Side-chain substitutions in a nanobody designed against RecO

Target, the DNA repair protein RecO from Alphaproteobacteria: MEWQDNGYVISTKKFGENSVILDAFTRERGRFQGMVKGGMGRSKRSVLQAGNYVKLTWRARLEDQLGQYQVEAIKLNTGYILSSKLAPLGLSSLCDLLKKLPDRQAYAQLYDGFETVLEHLIEDENWLPLLIKWQVGFLQQMGYGLDLSQCAVTGTTENLAYISPKTGRAVCEDVGLPYKGKLFTIPPFIIGDFETEISPDHLFEGMKITEYFIKKHIYDVQNLPFPEAQKLLIDRVFKMTKTAT

Starting nanobody, numbered sequentially along the chain: QVKLEESGGGLVQAGGSLRLSCAASERIDDNDLMAWFRQAPGAEREFVAVIDWRDGGTYYADSVKGRFTISRDNAKVTVYLQMNNLKREDTAVYFCAVVPDISLVSRPGELEYWGQGTQVTVSS

The two are predicted to dock like this:
Amino acid sequence: MEWQDNGYVISTKKFGENSVILDAFTRERGRFQGMVKGGMGRSKRSVLQAGNYVKLTWRARLEDQLGQYQVEAIKLNTGYILSSKLAPLGLSSLCDLLKKLPDRQAYAQLYDGFETVLEHLIEDENWLPLLIKWQVGFLQQMGYGLDLSQCAVTGTTENLAYISPKTGRAVCEDVGLPYKGKLFTIPPFIIGDFETEISPDHLFEGMKITEYFIKKHIYDVQNLPFPEAQKLLIDRVFKMTKTAT
Amino acid sequence: QVKLEESGGGLVQAGGSLRLSCAASERIDDNDLMAWFRQAPGAEREFVAVIDWRDGGTYYADSVKGRFTISRDNAKVTVYLQMNNLKREDTAVYFCAVVPDISLVSRPGELEYWGQGTQVTVSS
């Protein structure tokens, strides 16, 4: 059994003395693991960094086996990202969530969105709103999508302003205003309004929303610790809200 | 486990008024809402009015807005529904419920704690 494809390095973990298990993300085969012999070696360490774009050759005797990867660098993205102040946390946040996807299942929309966010991480340019929207899409693809199509109370499609932490459903401004202390405020870019200027407060509110639902549905139900990169990123965005004048 | 008891229903002429009460057996969580629903014969339960237990914020269904007033007395652990200018369309069994979140007023089947109901009949 053999295939070749292009994809991204998501993570590696040690396997035996000199090998690693590579977790790669491809458009057609999703998250697909394989062993890289000598993956702990100096020459492979730089190639096997999360975010790098690589050519993958996978081989196994049987289809359901772990198999082996041969990996060739196409684009070494990680170096550009690591030179930035916050972008490393954004990359780690993406990769931490991708590791929660079911193995060997295609998620083409998440893959395309991942590439878009990664391009902006490399440029260190406007990637926070895109990361937040990618996380909303991640929740949807995992079966925990927010329902922002209409107000949960009235059914209106107009003036959707809040999200219920209990249901993940939108609530319009008129209904939600008396209860705003118990609801998330929807930042405009989450519902597709990119004409409104995106402020640090919008980013922080967006991250609170995605953190809450990802933690609730993905991590807490499995008794797993929430990823440190996402927590650090939220703290940094919160500090941005305090330096705005 | 909270128990809810409605009272104050009855027969009234169109244009008249009634006041419903819903007494709770124990304290209501400050984060909860209290709501009135109603069910006409052969219909599903429908939302009428809701009040935030702590700060008194209210919301009303369009069909009753301006005619009905929800209120609470935290000390008596009681919620009221003042119904004015009653119409024949208001004839239903009225139920009190605990609502954990405003988005659940459209999903009565997901609510856990209900009273037994009180009949309101509006005659011509």

All structures and binding outcomes described here came from computational prediction, and none was measured.

1. The first variant carried S103→T in CDR3, and its predicted binding was stronger. Serine had hydrogen-bonded to the target's S164 and T167. Threonine kept the bond to T167 and lost that to S164, but gained close contact with A152 and R169 and a backbone hydrogen bond to R169. Its added methyl group probably filled the site better while preserving the hydroxyl. This variant became the baseline.

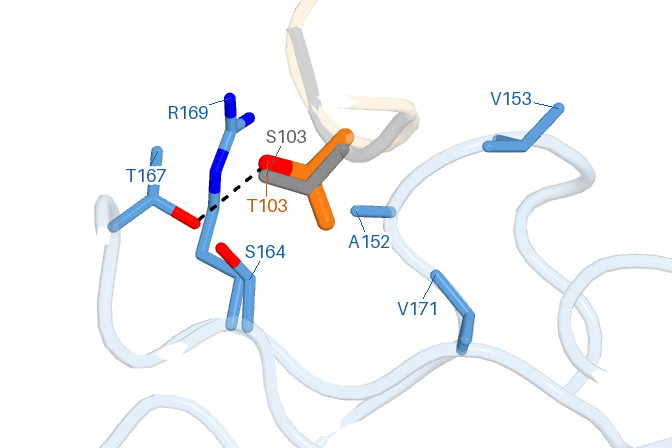
S103→T among target residues A152, S164, T167 and R169, with the old side chain gray, the new one orange and the target's residues blue. Dashes in these pictures mark polar contacts in a single prediction; a bond that most other predictions lack is treated as absent in the text.

2. With R107→E, also in CDR3, predicted affinity decreased sharply. The arginine had rested against the target's R169 despite their like charges, so an acid might have seemed a natural partner. However, the variant could not be placed reliably on the target, leaving the loss unexplained. One possibility is that the shorter, charged glutamate could not replace arginine's packing. The baseline was retained.

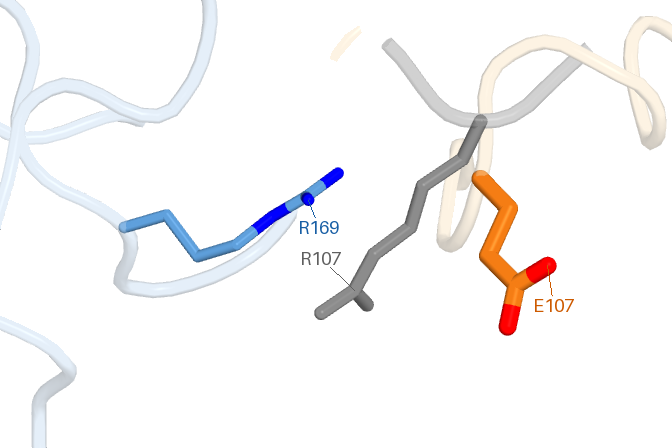
R107→E beside target R169, with the variant overlaid on the earlier pose.

3. Combining Y59→R in CDR2 with T103→D in CDR3 was strongly disfavored by the calculation, and neither edit was kept. Y59 had lain against the target's V153 and V175, while T103 had supplied both packing and hydrogen bonds. No dependable complex emerged. Each edit brought charge to a partly nonpolar surface, but their effects could not be separated.

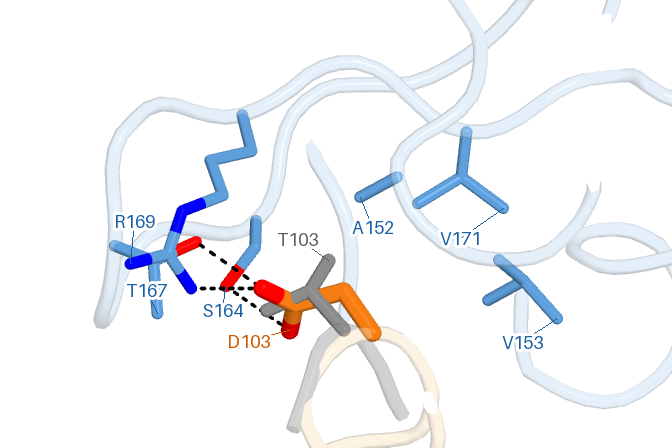
T103→D with target residues A152, S164, T167 and R169.

4. The CDR3 edit D101→H gave a much poorer predicted binder and was discarded. Aspartate had hydrogen-bonded to the target's S164 and sat against K166, an environment suited to a small acidic group. The variant's binding mode was uncertain, but a larger, mostly neutral imidazole plausibly matched neither the space nor the chemistry.

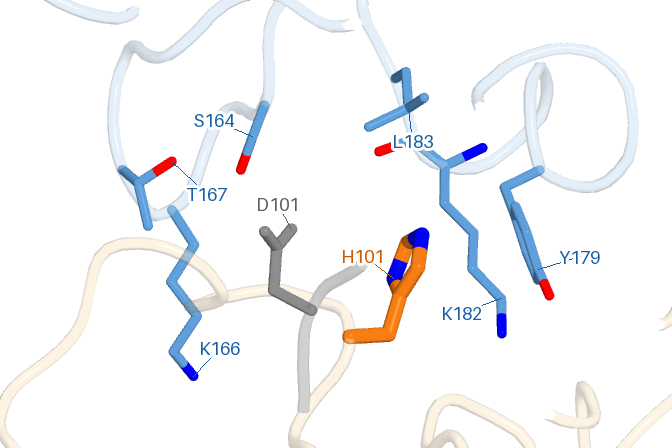
D101→H near target S164 and K166, superimposed on the earlier pose.

5. V105→R in CDR3 was predicted to be severely damaging. Valine had made a nonpolar contact with V153 in a target loop. The calculation found no convincing arrangement for the arginine variant, whose long, charged side chain was presumably ill suited to that small hydrophobic surface. V105 stayed.

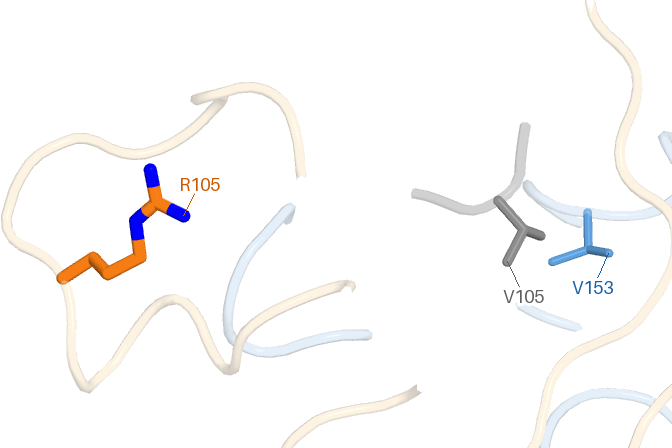
V105→R next to target V153, shown on the earlier pose.

6. When L33→I in CDR1 was paired with D101→G, predicted binding was far weaker, so the baseline stood. L33 had leaned on the ring of the target's Y179. Isoleucine branches closer to the backbone and could have disturbed that fit, while glycine removed the side chain that bonded to S164. With no trustworthy structure, either edit or both could have been responsible.

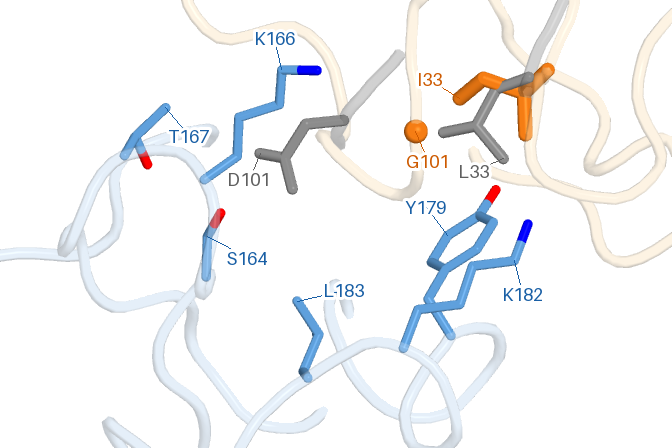
L33→I and D101→G near target S164, K166 and Y179, laid onto the earlier pose.

7. D101→Y, made alone, caused a large decrease in predicted affinity and was rejected. The variant's contacts could not be established. Tyrosine, like histidine, can form hydrogen bonds, so that ability alone seemed insufficient beside the target's S164 and K166; aspartate's size or charge probably mattered as well.

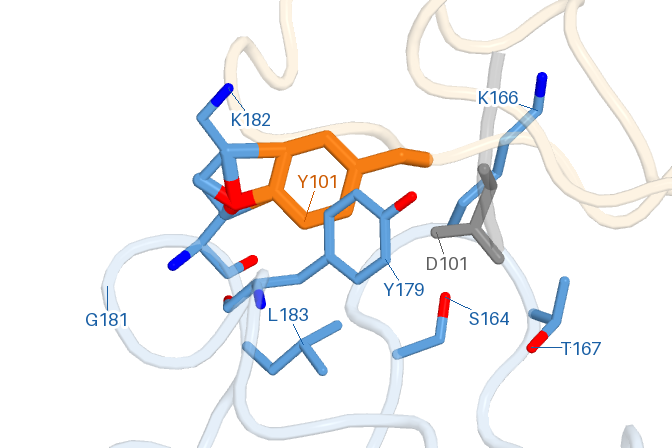
D101→Y with target residues S164, K166, T167 and Y179.

8. The calculation favored S106→G in CDR3. Serine had hydrogen-bonded to the backbone of the target's A152, whereas glycine only grazed A152 and V153. The contacts therefore did not explain the gain, although glycine's small size and backbone freedom may have let the loop settle more comfortably. The edit joined T103 in the baseline.

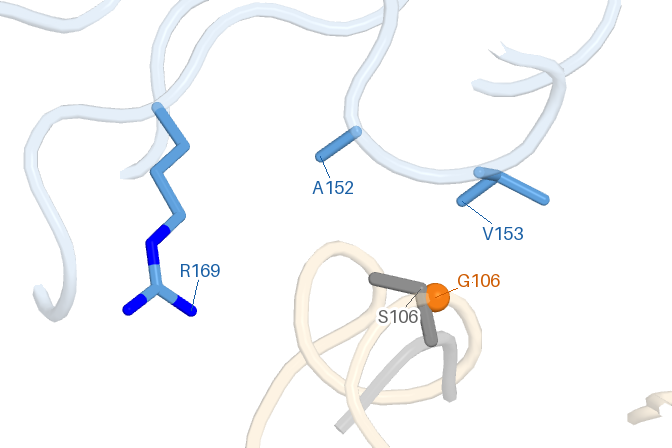
S106→G near target A152, V153 and R169.

9. A variant with T58→I in CDR2 and R107→F in CDR3 was a better predicted binder. Position 58 stayed at the fringe, only brushing the target's P178 and Y179 before and after. Phenylalanine kept the contact with R169, added one with A152 and removed the pairing of like charges. Aromatic rings stack well against arginine, which made R107→F the more plausible contributor, though it was not tested alone. Both edits entered the baseline.

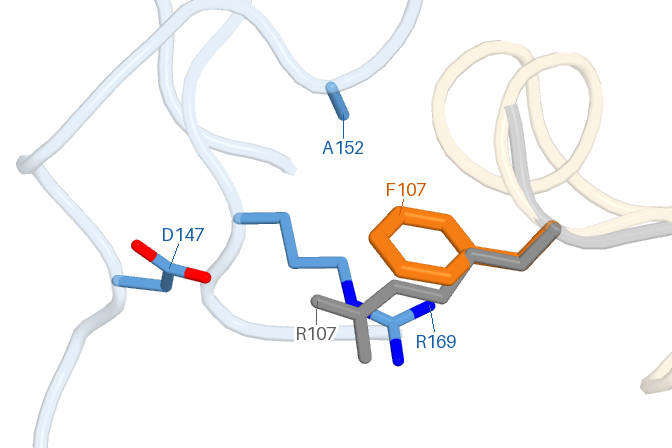
R107→F with target residues D147, A152 and R169.

10. Predicted binding became much weaker with the CDR3 pair D101→E and L104→R, and both were dropped. Glutamate preserved the charge beside the target's S164 and K166 but lengthened the side chain. Arginine replaced a leucine that had rested on T167, bringing positive charge toward a stretch containing K166 and R169. The complex was too uncertain to show which change mattered.

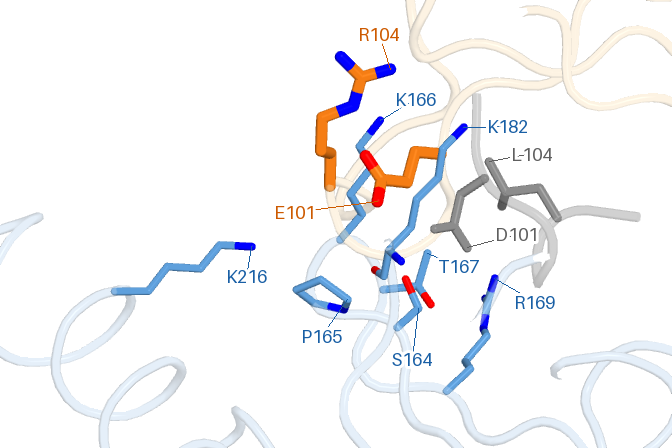
D101→E and L104→R near target S164, K166, T167 and R169, overlaid on the earlier pose.

11. T103→K was heavily disfavored by the calculation. In the baseline, threonine nestled among the target's A152, S164 and R169 and hydrogen-bonded to T167. No reliable placement was obtained with lysine, which was probably too long for this site and shared the charge of R169. Threonine was retained.

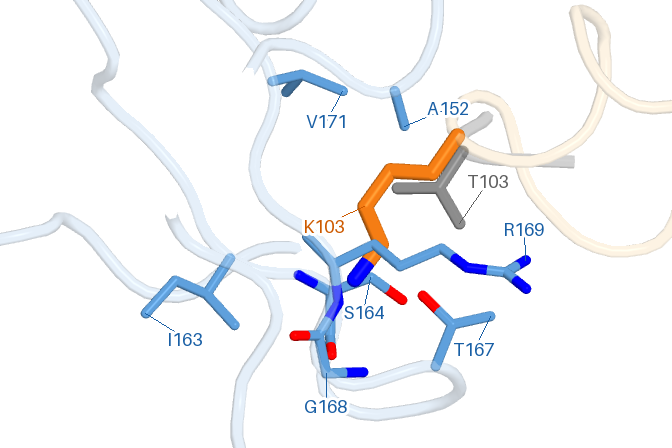
T103→K among target A152, S164, T167 and R169, superimposed on the earlier pose.

12. F107→Y was predicted to be tolerated, with essentially no change in binding. Tyrosine lay against the target's A152 and R169 just as phenylalanine had. The shared ring thus appeared to supply the interaction, with the hydroxyl adding no evident benefit. The baseline kept F107.

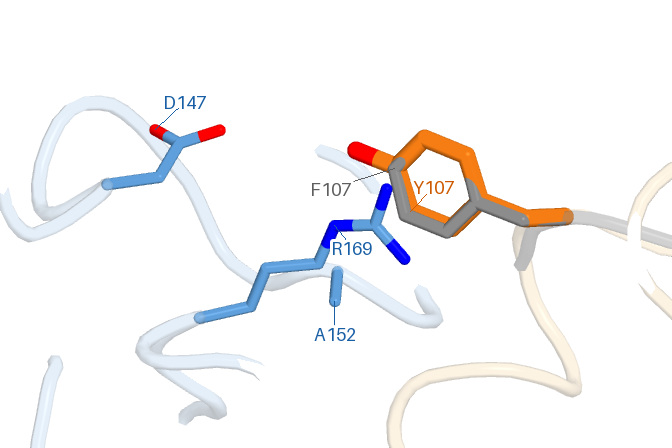
F107→Y beside target D147, A152 and R169.

13. Together, I58→L and D101→W produced a far poorer predicted binder, and neither was adopted. The first was a conservative exchange at the edge of the interface, near the target's P178 and Y179. The second put a bulky indole where aspartate had bonded to S164. The variant had no credible docked structure; earlier results at position 101 pointed to tryptophan, without isolating it.

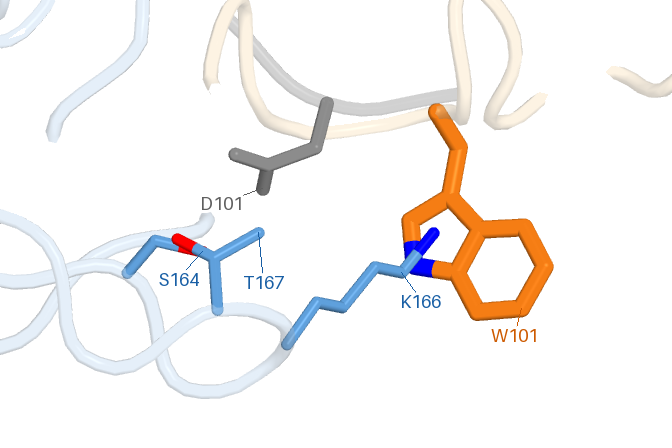
D101→W near target S164, K166 and T167, laid onto the earlier pose.

14. With G106→M, predicted affinity decreased greatly. Methionine made fuller contact with the target's V153 than glycine had, but the binder's I102 lost contact with V175 and L183, and its F107 with A152. The larger side chain apparently shifted CDR3, trading a local gain for losses on either side. Glycine was kept.

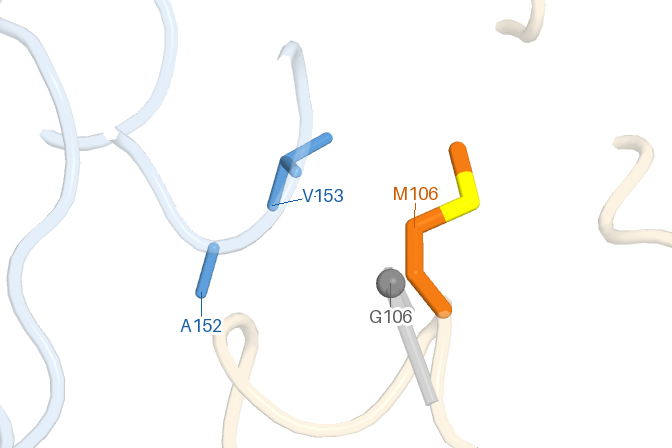
G106→M beside target A152 and V153.

The best design was the variant from paragraph 9, carrying T58→I, S103→T, S106→G and R107→F. Its predicted binding was far stronger than that of the starting nanobody, and its interface was modelled with confidence.

Final sequence: QVKLEESGGGLVQAGGSLRLSCAASERIDDNDLMAWFRQAPGAEREFVAVIDWRDGGIYYADSVKGRFTISRDNAKVTVYLQMNNLKREDTAVYFCAVVPDITLVGFPGELEYWGQGTQVTVSS

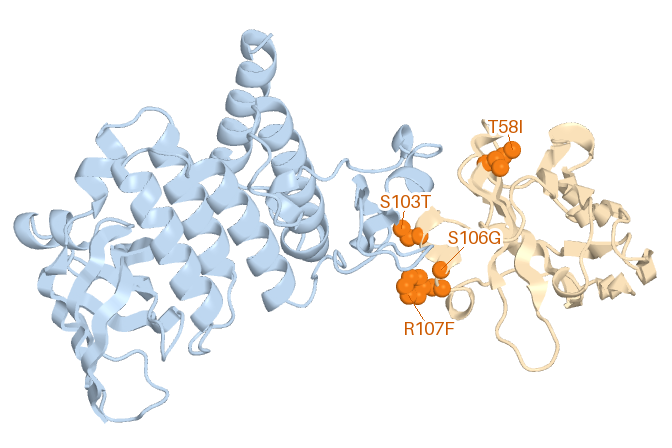
The whole final complex, with the target pale blue, the binder pale orange and side chains that differ from the start as orange spheres.

Overall, the predictions favored a compact, largely uncharged CDR3. The binder's D101 and T103 provided short polar side chains for the target's S164 and T167. Nonpolar residues covered the neighboring surface: I102 against V175, Y179 and L183, L104 against T167, and V105 against V153. Glycine was preferred at binder position 106, and either phenylalanine or tyrosine suited position 107, against the target's A152 and R169.

Outside CDR3, the binder's L33 and Y59 supplied hydrophobic contact with Y179 and the V153/V175 patch, respectively, while N31 and G57 made backbone hydrogen bonds to K182 and Y179. The binder's D52 and E110 formed salt bridges with the target's K182 and R169, although these acids were never varied. The calculations argued against replacing D101, placing long basic side chains at 103 or 105, adding bulk at 106, or putting glutamate at 107 simply because the target offered a positive charge nearby.